# Swaps in a nanobody against a DUF309 domain-containing protein

The target was a DUF309 domain-containing protein from Bacillaceae.

Target sequence: MCNLYPMSYYEFFISFNEGDYYTCHDLLEEIWLTDRQNLFIKGLLHLSVALYHYSYGNVKGARAMLLSSHTYLSNYEGVYWGIAVPEVVDYIDVCLTIISQLSAEEDCKDWDELPEFPRLYLNIRGEGEIF

Starting nanobody, numbered sequentially rather than by an antibody scheme: QLQLVESGGGLVQAGGSLRLSCTASGSYKMAGWFRQGPGKEREFVAYIFAKRGNTYYADSVKGRFTISRDNAKNTLYLQMNSLKSEDTAVYYCAAVSSSSNYPLVWGKGTRVTVSS

Computed backbone of the complex, before any changes:
Amino acid sequence: MCNLYPMSYYEFFISFNEGDYYTCHDLLEEIWLTDRQNLFIKGLLHLSVALYHYSYGNVKGARAMLLSSHTYLSNYEGVYWGIAVPEVVDYIDVCLTIISQLSAEEDCKDWDELPEFPRLYLNIRGEGEIF
Amino acid sequence: QLQLVESGGGLVQAGGSLRLSCTASGSYKMAGWFRQGPGKEREFVAYIFAKRGNTYYADSVKGRFTISRDNAKNTLYLQMNSLKSEDTAVYYCAAVSSSSNYPLVWGKGTRVTVSS
Repeated sequence: MCNLYPMSYYEFFISFNEGDYYTCHDLLEEIWLTDRQNLFIKGLLHLSVALYHYSYGNVKGARAMLLSSHTYLSNYEGVYWGIAVPEVVDYIDVCLTIISQLSAEEDCKDWDELPEFPRLYLNIRGEGEIF
Repeated sequence: QLQLVESGGGLVQAGGSLRLSCTASGSYKMAGWFRQGPGKEREFVAYIFAKRGNTYYADSVKGRFTISRDNAKNTLYLQMNSLKSEDTAVYYCAAVSSSSNYPLVWGKGTRVTVSS
């Protein structure tokens, strides 16, 4: 197998684009456990956790993880591991802006009353795929 | 202080189109539109980032609404096509100043009414 990245990283893209953020957590954790100093993977892991928590109405947990993800991913200014990282950081800012409009108590109980986040779709940008 | 002035609201038949405008008095890093329908919470509609031009849409409007900007006029647009009665709302322009992370600056809003 001549893949540029771990197989679980490619699987992460599929699961993320399907909105299966729980599986995204598991896939990224596999990678992170072999390189715990990898802030990029940690940032993606926290984004996935945030989106998962938001889907169940845990706004406080989602906000904390979005802020954490923003911090880690802001260390990357271009395409890294096939992701245009600044666009992911911009997406996180949109989500945080949406959350900032909520007047509800932190442990919101009615998840169907939460505003939807826009969907983010990730596609691997391969520098070698064109050549 | 960043100020936002909306225009372009009005009455339109279902299936019709409107274009909303928002002129900004200063710089912002991202700007967009929220709306508040009768008896509903204010909800996100669309955003655009000034630096990269990337856009994000609520699922309910994706494919029907297009956000764009004219940098020379410092003006943001929302092209609304295939309008439905559920799009009836006050539409607010909102922006995050270049120097801030999350406090939104809001316009006064412009009313859009979609009749059946």

All structures and binding effects here were computed, not measured, and would need testing at the bench.

## Trial 1: M30→F

Binder M30, swapped here for phenylalanine, lay against D93 on a target helix. With this swap, binding was predicted to be severely compromised relative to the starting design, the initial baseline. The variant had no reliable pose, so there were no new contacts to read. A rigid ring may not have fitted where flexible methionine did.

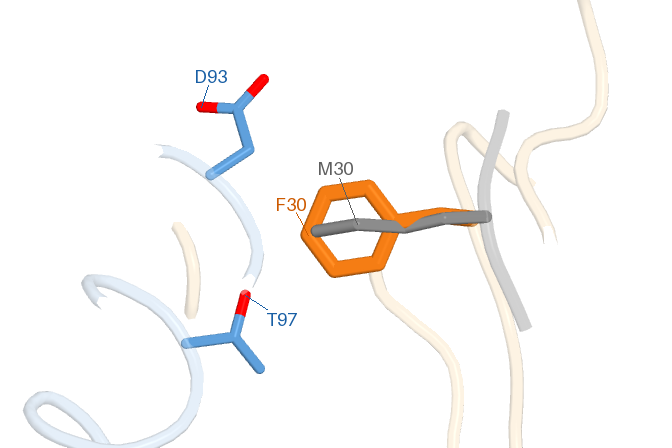
M30→F beside target D93 and T97, with the old side chain in gray, the new in orange and target residues in blue. Here and below, any dashes link polar atoms that lie close in one sampled model; only those that persist from model to model count as bonds in the text.

## Trial 2: Y47→I

Binder Y47 rested on target V94 and T97. As a result of the swap to isoleucine, predicted affinity rose sharply, and this variant became the baseline. I47 kept only the V94 contact, while binder M30 shifted from target D93 to T97. A compact aliphatic side chain probably suited the valine better than a bulky phenol, letting the neighbours settle differently.

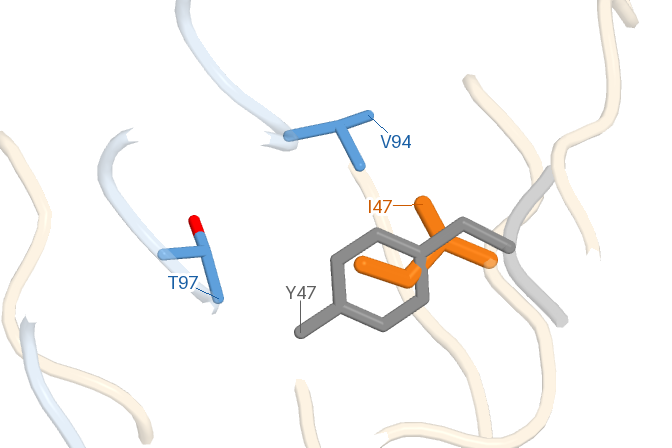
Y47→I with target V94 and T97.

## Trial 3: K29→I + I47→Y + S98→E + L104→A

Binder K29 formed a salt bridge with target D93, I47 met target V94, L104 met target T97, and S98 had no steady partner. The affinity prediction for the combined swaps was a steep decline from the baseline. No dependable pose emerged. The variant removed a positive charge, added a negative one, shortened a leucine and restored the tyrosine, and these effects could not be separated.

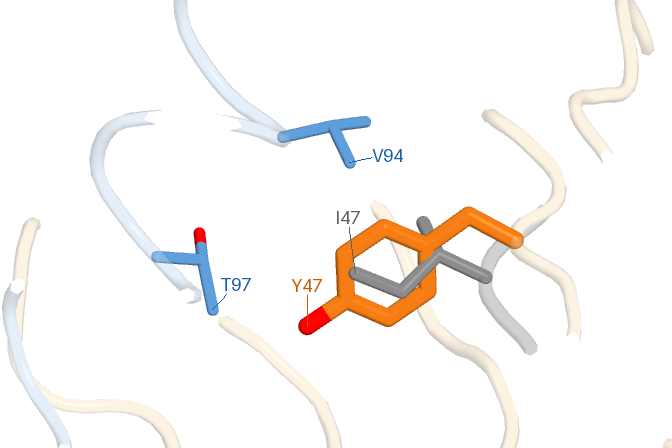
The I47→Y swap with target V94 and T97.

## Trial 4: F49→R

Binder F49 spread across target D90, D93 and V94. Next to the baseline, the arginine variant was predicted to bind far worse, and it could not be placed with confidence. Arginine might seem a natural partner for the aspartates, but this position apparently needed nonpolar surface against the helix more than a complementary charge.

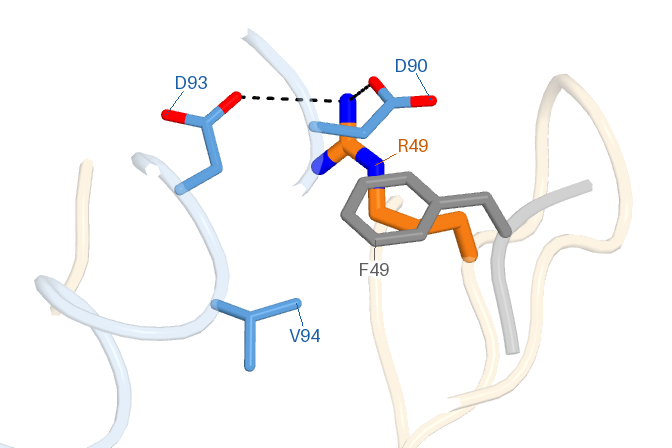
F49→R with target D90, D93 and V94.

## Trial 5: M30→Q + F49→R + N54→M + Y102→R

Binder M30 touched target T97, F49 covered the patch around target D90, N54 hydrogen-bonded to that aspartate, and Y102 grazed target D93 and L96. Versus the baseline, this variant was expected to be much the weaker binder. Its placement was uncertain. F49→R had been damaging alone and could have sufficed here, so little could be learned about its companions.

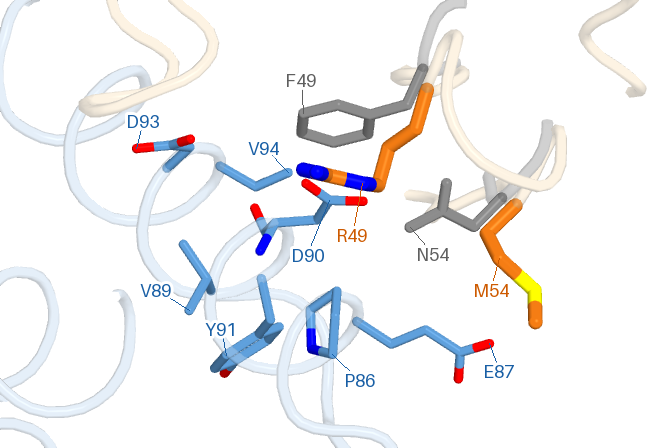
F49→R and N54→M, with the variant laid onto the earlier pose, near target P86, E87, D90, D93 and V94.

## Trial 6: I47→Y + F49→T + N54→S + P103→G

Binder I47, F49 and N54 together engaged target D90, D93 and V94, whereas P103 made no lasting contact. If these swaps were made, the prediction said, binding would suffer badly relative to the baseline. No convincing complex formed. Disturbing several neighbours on one helix face was a plausible cause, though no single swap could be blamed.

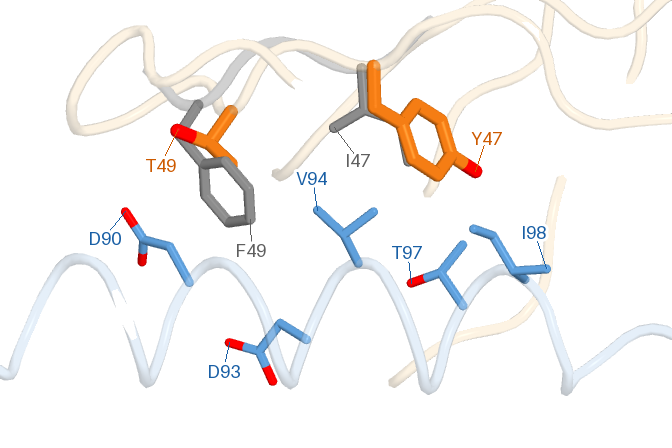
F49→T and I47→Y with target D90, D93, V94, T97 and I98.

## Trial 7: M30→L

In the baseline, binder M30 sat against target T97. With leucine there, predicted affinity was essentially neither gained nor lost, and the swap was not kept. L30 leaned on target D93 instead, and binder W106 lost touch with target Q101. Leucine, nonpolar and close to methionine in size, seemed an adequate substitute.

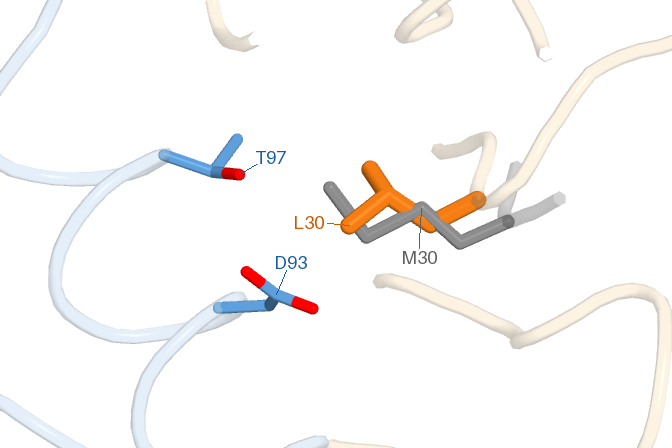
M30→L with target D93 and T97.

## Trial 8: L104→P

Binder L104 also lay against target T97. The affinity estimate for proline showed no real departure from the baseline, which stayed in place. P104 only brushed target T97 and S100, while binder M30 added a contact with target D93. Leucine's fuller packing was apparently dispensable.

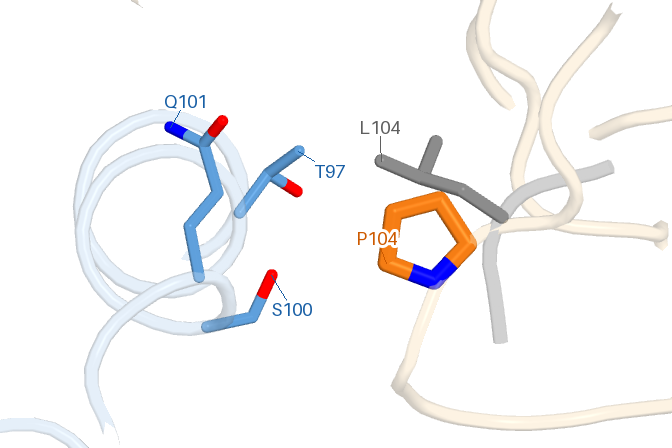
L104→P with target T97, S100 and Q101.

## Trial 9: K29→I

Binder K29, the salt-bridge partner of target D93, was now swapped alone. Compared with the baseline, the isoleucine variant bound far worse in the prediction. I29 found no steady partner, although binder M30 picked up target D93. Losing a positive charge beside an acidic stretch of the target was the likely cost.

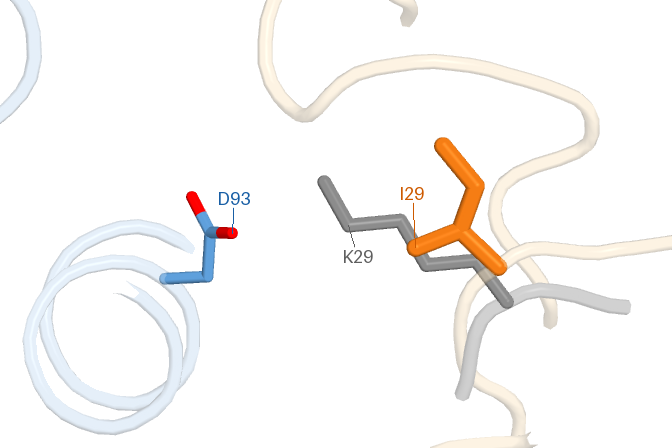
K29→I with target D93.

## Trial 10: L104→F

Binder L104, resting on target T97, was enlarged to phenylalanine. Against the baseline, this was predicted to be by far the weaker binder. F104 still met T97, and binder M30 gained target D93, so the contacts did not explain the drop. The ring may have been too bulky to sit comfortably.

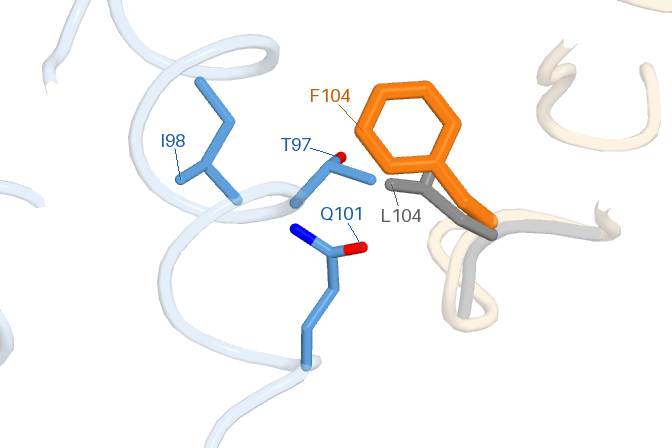
L104→F, with the old binder laid onto the new pose, near target T97, I98 and Q101.

## Trial 11: F49→T

The ring of binder F49 spanned target D90, D93 and V94. With threonine in its place, binding was expected to fall far below the baseline. T49 reached only D90. Binder M30 gained target D93 and V94, and I47 gained target I98, but K29 lost its salt bridge and Y56 its hydrogen bond to the target E87 backbone. Threonine was probably too small or too polar for this site.

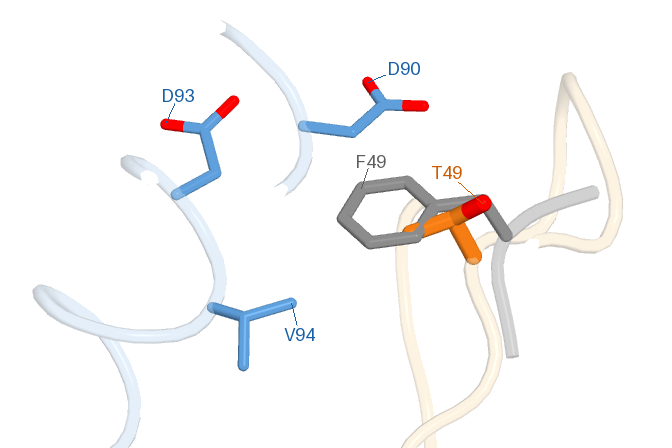
F49→T with target D90, D93 and V94.

## Trial 12: P103→E

Binder P103 had no stable contact with the target. The swap to glutamate brought a gain in predicted affinity, and the variant became the baseline. E103 had no steady partner either, but binder M30, Y56 and Y102 gained packing against target D93, D90 and T97, respectively, while binder F34 left target Q101. The benefit was presumably indirect, perhaps from freeing the loop of proline's backbone constraint.

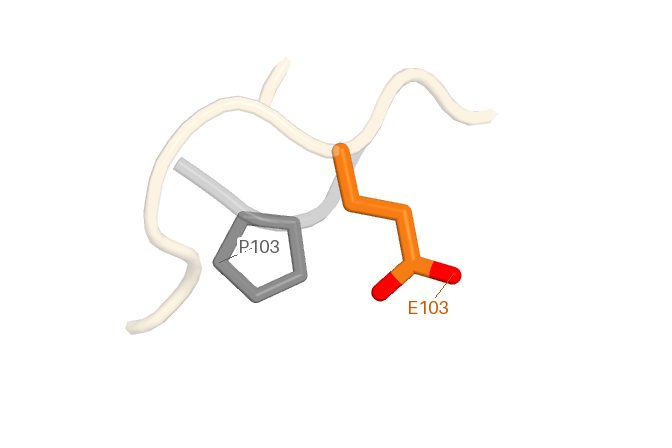
P103→E, with no target residue near enough to draw.

## Trial 13: M30→L + F49→I + N101→G + L104→P

Binder M30 now touched target D93 and T97, F49 covered target D90, D93 and V94, and L104 met target T97 and Q101. Binder N101 had no regular partner. The affinity prediction was an improvement over the baseline, and all four swaps were carried forward.

L30 kept methionine's contacts, I49 touched only target D90, G101 stayed unengaged, and P104 skimmed target T97 and S100. The binder lost the K29 salt bridge, the F44 contact with target V94 and the Y56 hydrogen bond to target E87, so contacts did not account for the gain. M30→L and L104→P had each been neutral on an earlier baseline, which hinted at I49, G101 or a combined effect without isolating any.

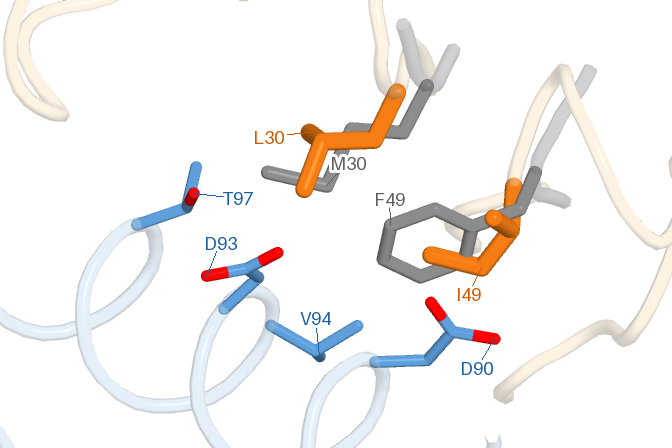
M30→L and F49→I with target D90, D93, V94 and T97.

## Trial 14: E103→T

In the new baseline, binder E103 made glancing contact with target S100. Next to that design, the threonine variant was predicted to bind about equally well, and glutamate stayed. T103 touched S100 just as lightly. This suggested that the earlier gain at 103 owed more to removing proline than to adding charge.

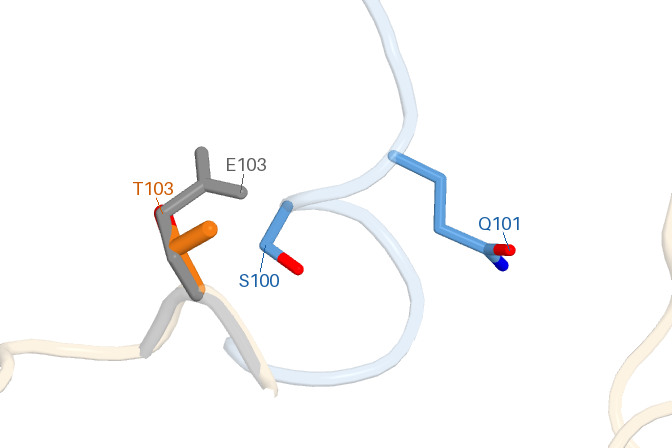
E103→T with target S100 and Q101.

## Trial 15: I49→Q

Binder I49 lay against target D90. Versus the baseline, the glutamine variant was computed to be a much weaker binder. It adopted a different pose, with Q49 hydrogen-bonding to target E11 and contacting both E11 and I14. As with arginine and threonine, a polar side chain here seemed to support the original interface poorly.

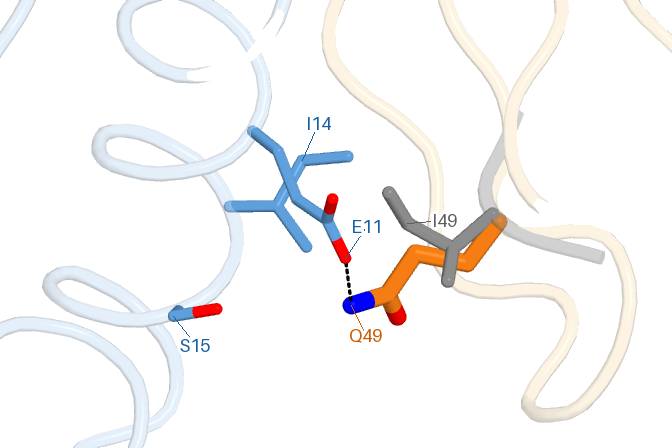
I49→Q, with the old binder laid onto the new pose, near target E11, I14 and S15.

## Trial 16: Y56→V

Binder Y56 nestled against target Y91, V94 and P118. Once it was shortened to valine, binding was predicted to be greatly compromised relative to the baseline, and no trustworthy pose remained. Valine probably lacked the reach and flat surface needed to bridge the target's helix and its loop proline.

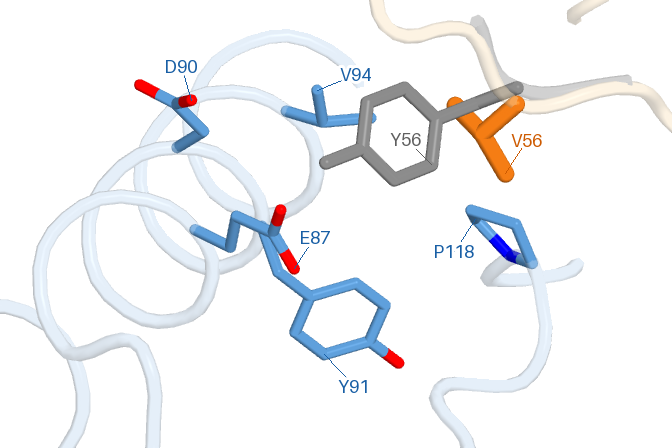
Y56→V, with the variant laid onto the earlier pose, near target E87, D90, Y91, V94 and P118.

## Trial 17: L30→A + I47→Y + I49→P + E103→P

Binder L30 contacted target D93 and T97, I47 met target V94, I49 met target D90, and E103 grazed target S100. As a result of these swaps, much of the baseline's predicted affinity was lost. The pose was unresolved. Two favorable swaps had been reversed, and alanine's small size or proline's backbone restriction at 49 may have added to the cost.

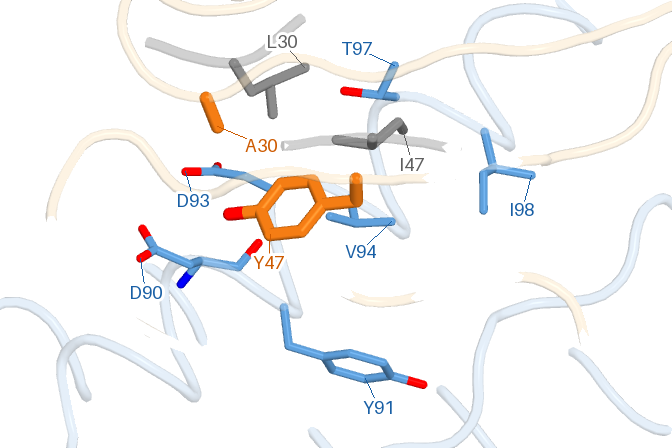
I47→Y and L30→A with target D90, Y91, D93, V94, T97 and I98.

## Trial 18: P104→T

Binder P104 lightly touched target T97 and S100. The affinity estimate for threonine was a decline from the baseline, so proline stayed. Yet T104 hydrogen-bonded to target S100, binder K29 regained its salt bridge with target D93, and binder Y102 reached target L67. These added contacts left the decline unexplained, though the position may have preferred a nonpolar side chain of modest size.

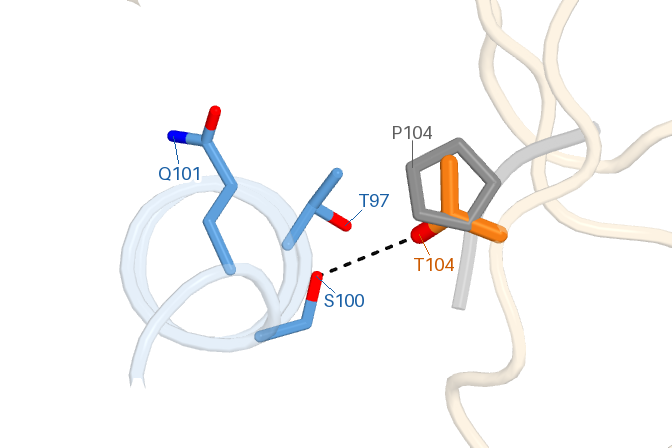
P104→T with target T97, S100 and Q101.

## The final design: M30→L + Y47→I + F49→I + N101→G + P103→E + L104→P

The best design came from trial 13. It had a confidently modelled interface and was predicted to bind far better than the start.

Final sequence: QLQLVESGGGLVQAGGSLRLSCTASGSYKLAGWFRQGPGKEREFVAIIIAKRGNTYYADSVKGRFTISRDNAKNTLYLQMNSLKSEDTAVYYCAAVSSSSGYEPVWGKGTRVTVSS

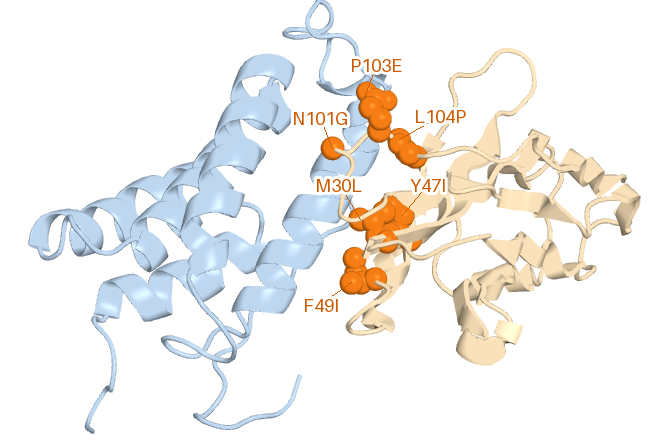
The whole final complex, with the target in pale blue, the binder in pale orange and side chains that differ from the start as orange spheres.

The predictions favored nonpolar packing along the target helix bearing D90, D93, V94 and T97, despite its acidity. On the binder, that meant leucine or methionine at 30, isoleucine at 47, isoleucine or phenylalanine at 49, and the Y56 ring reaching target Y91, V94 and P118. Binder F44 extended this surface to target I98 and P118, V96 to target T97, and W106 to target Q101.

Polar contacts complemented the packing. Binder R52 formed a salt bridge and N54 a hydrogen bond with target D90, while binder Y102 hydrogen-bonded to target H70, D93 and S100. None of these residues was swapped alone, so their importance remained an inference. Lysine was favored over isoleucine at binder 29, although the final design did without its salt bridge. In the binder's loop, the predictions favored glutamate or threonine at 103 and proline or leucine at 104.

They argued against polar residues at binder 49, aromatic rings at 30, 47 or 104, a short side chain at 56, proline at 103 and threonine at 104. Fit against the helix appeared to matter more than simply adding hydrogen bonds or salt bridges.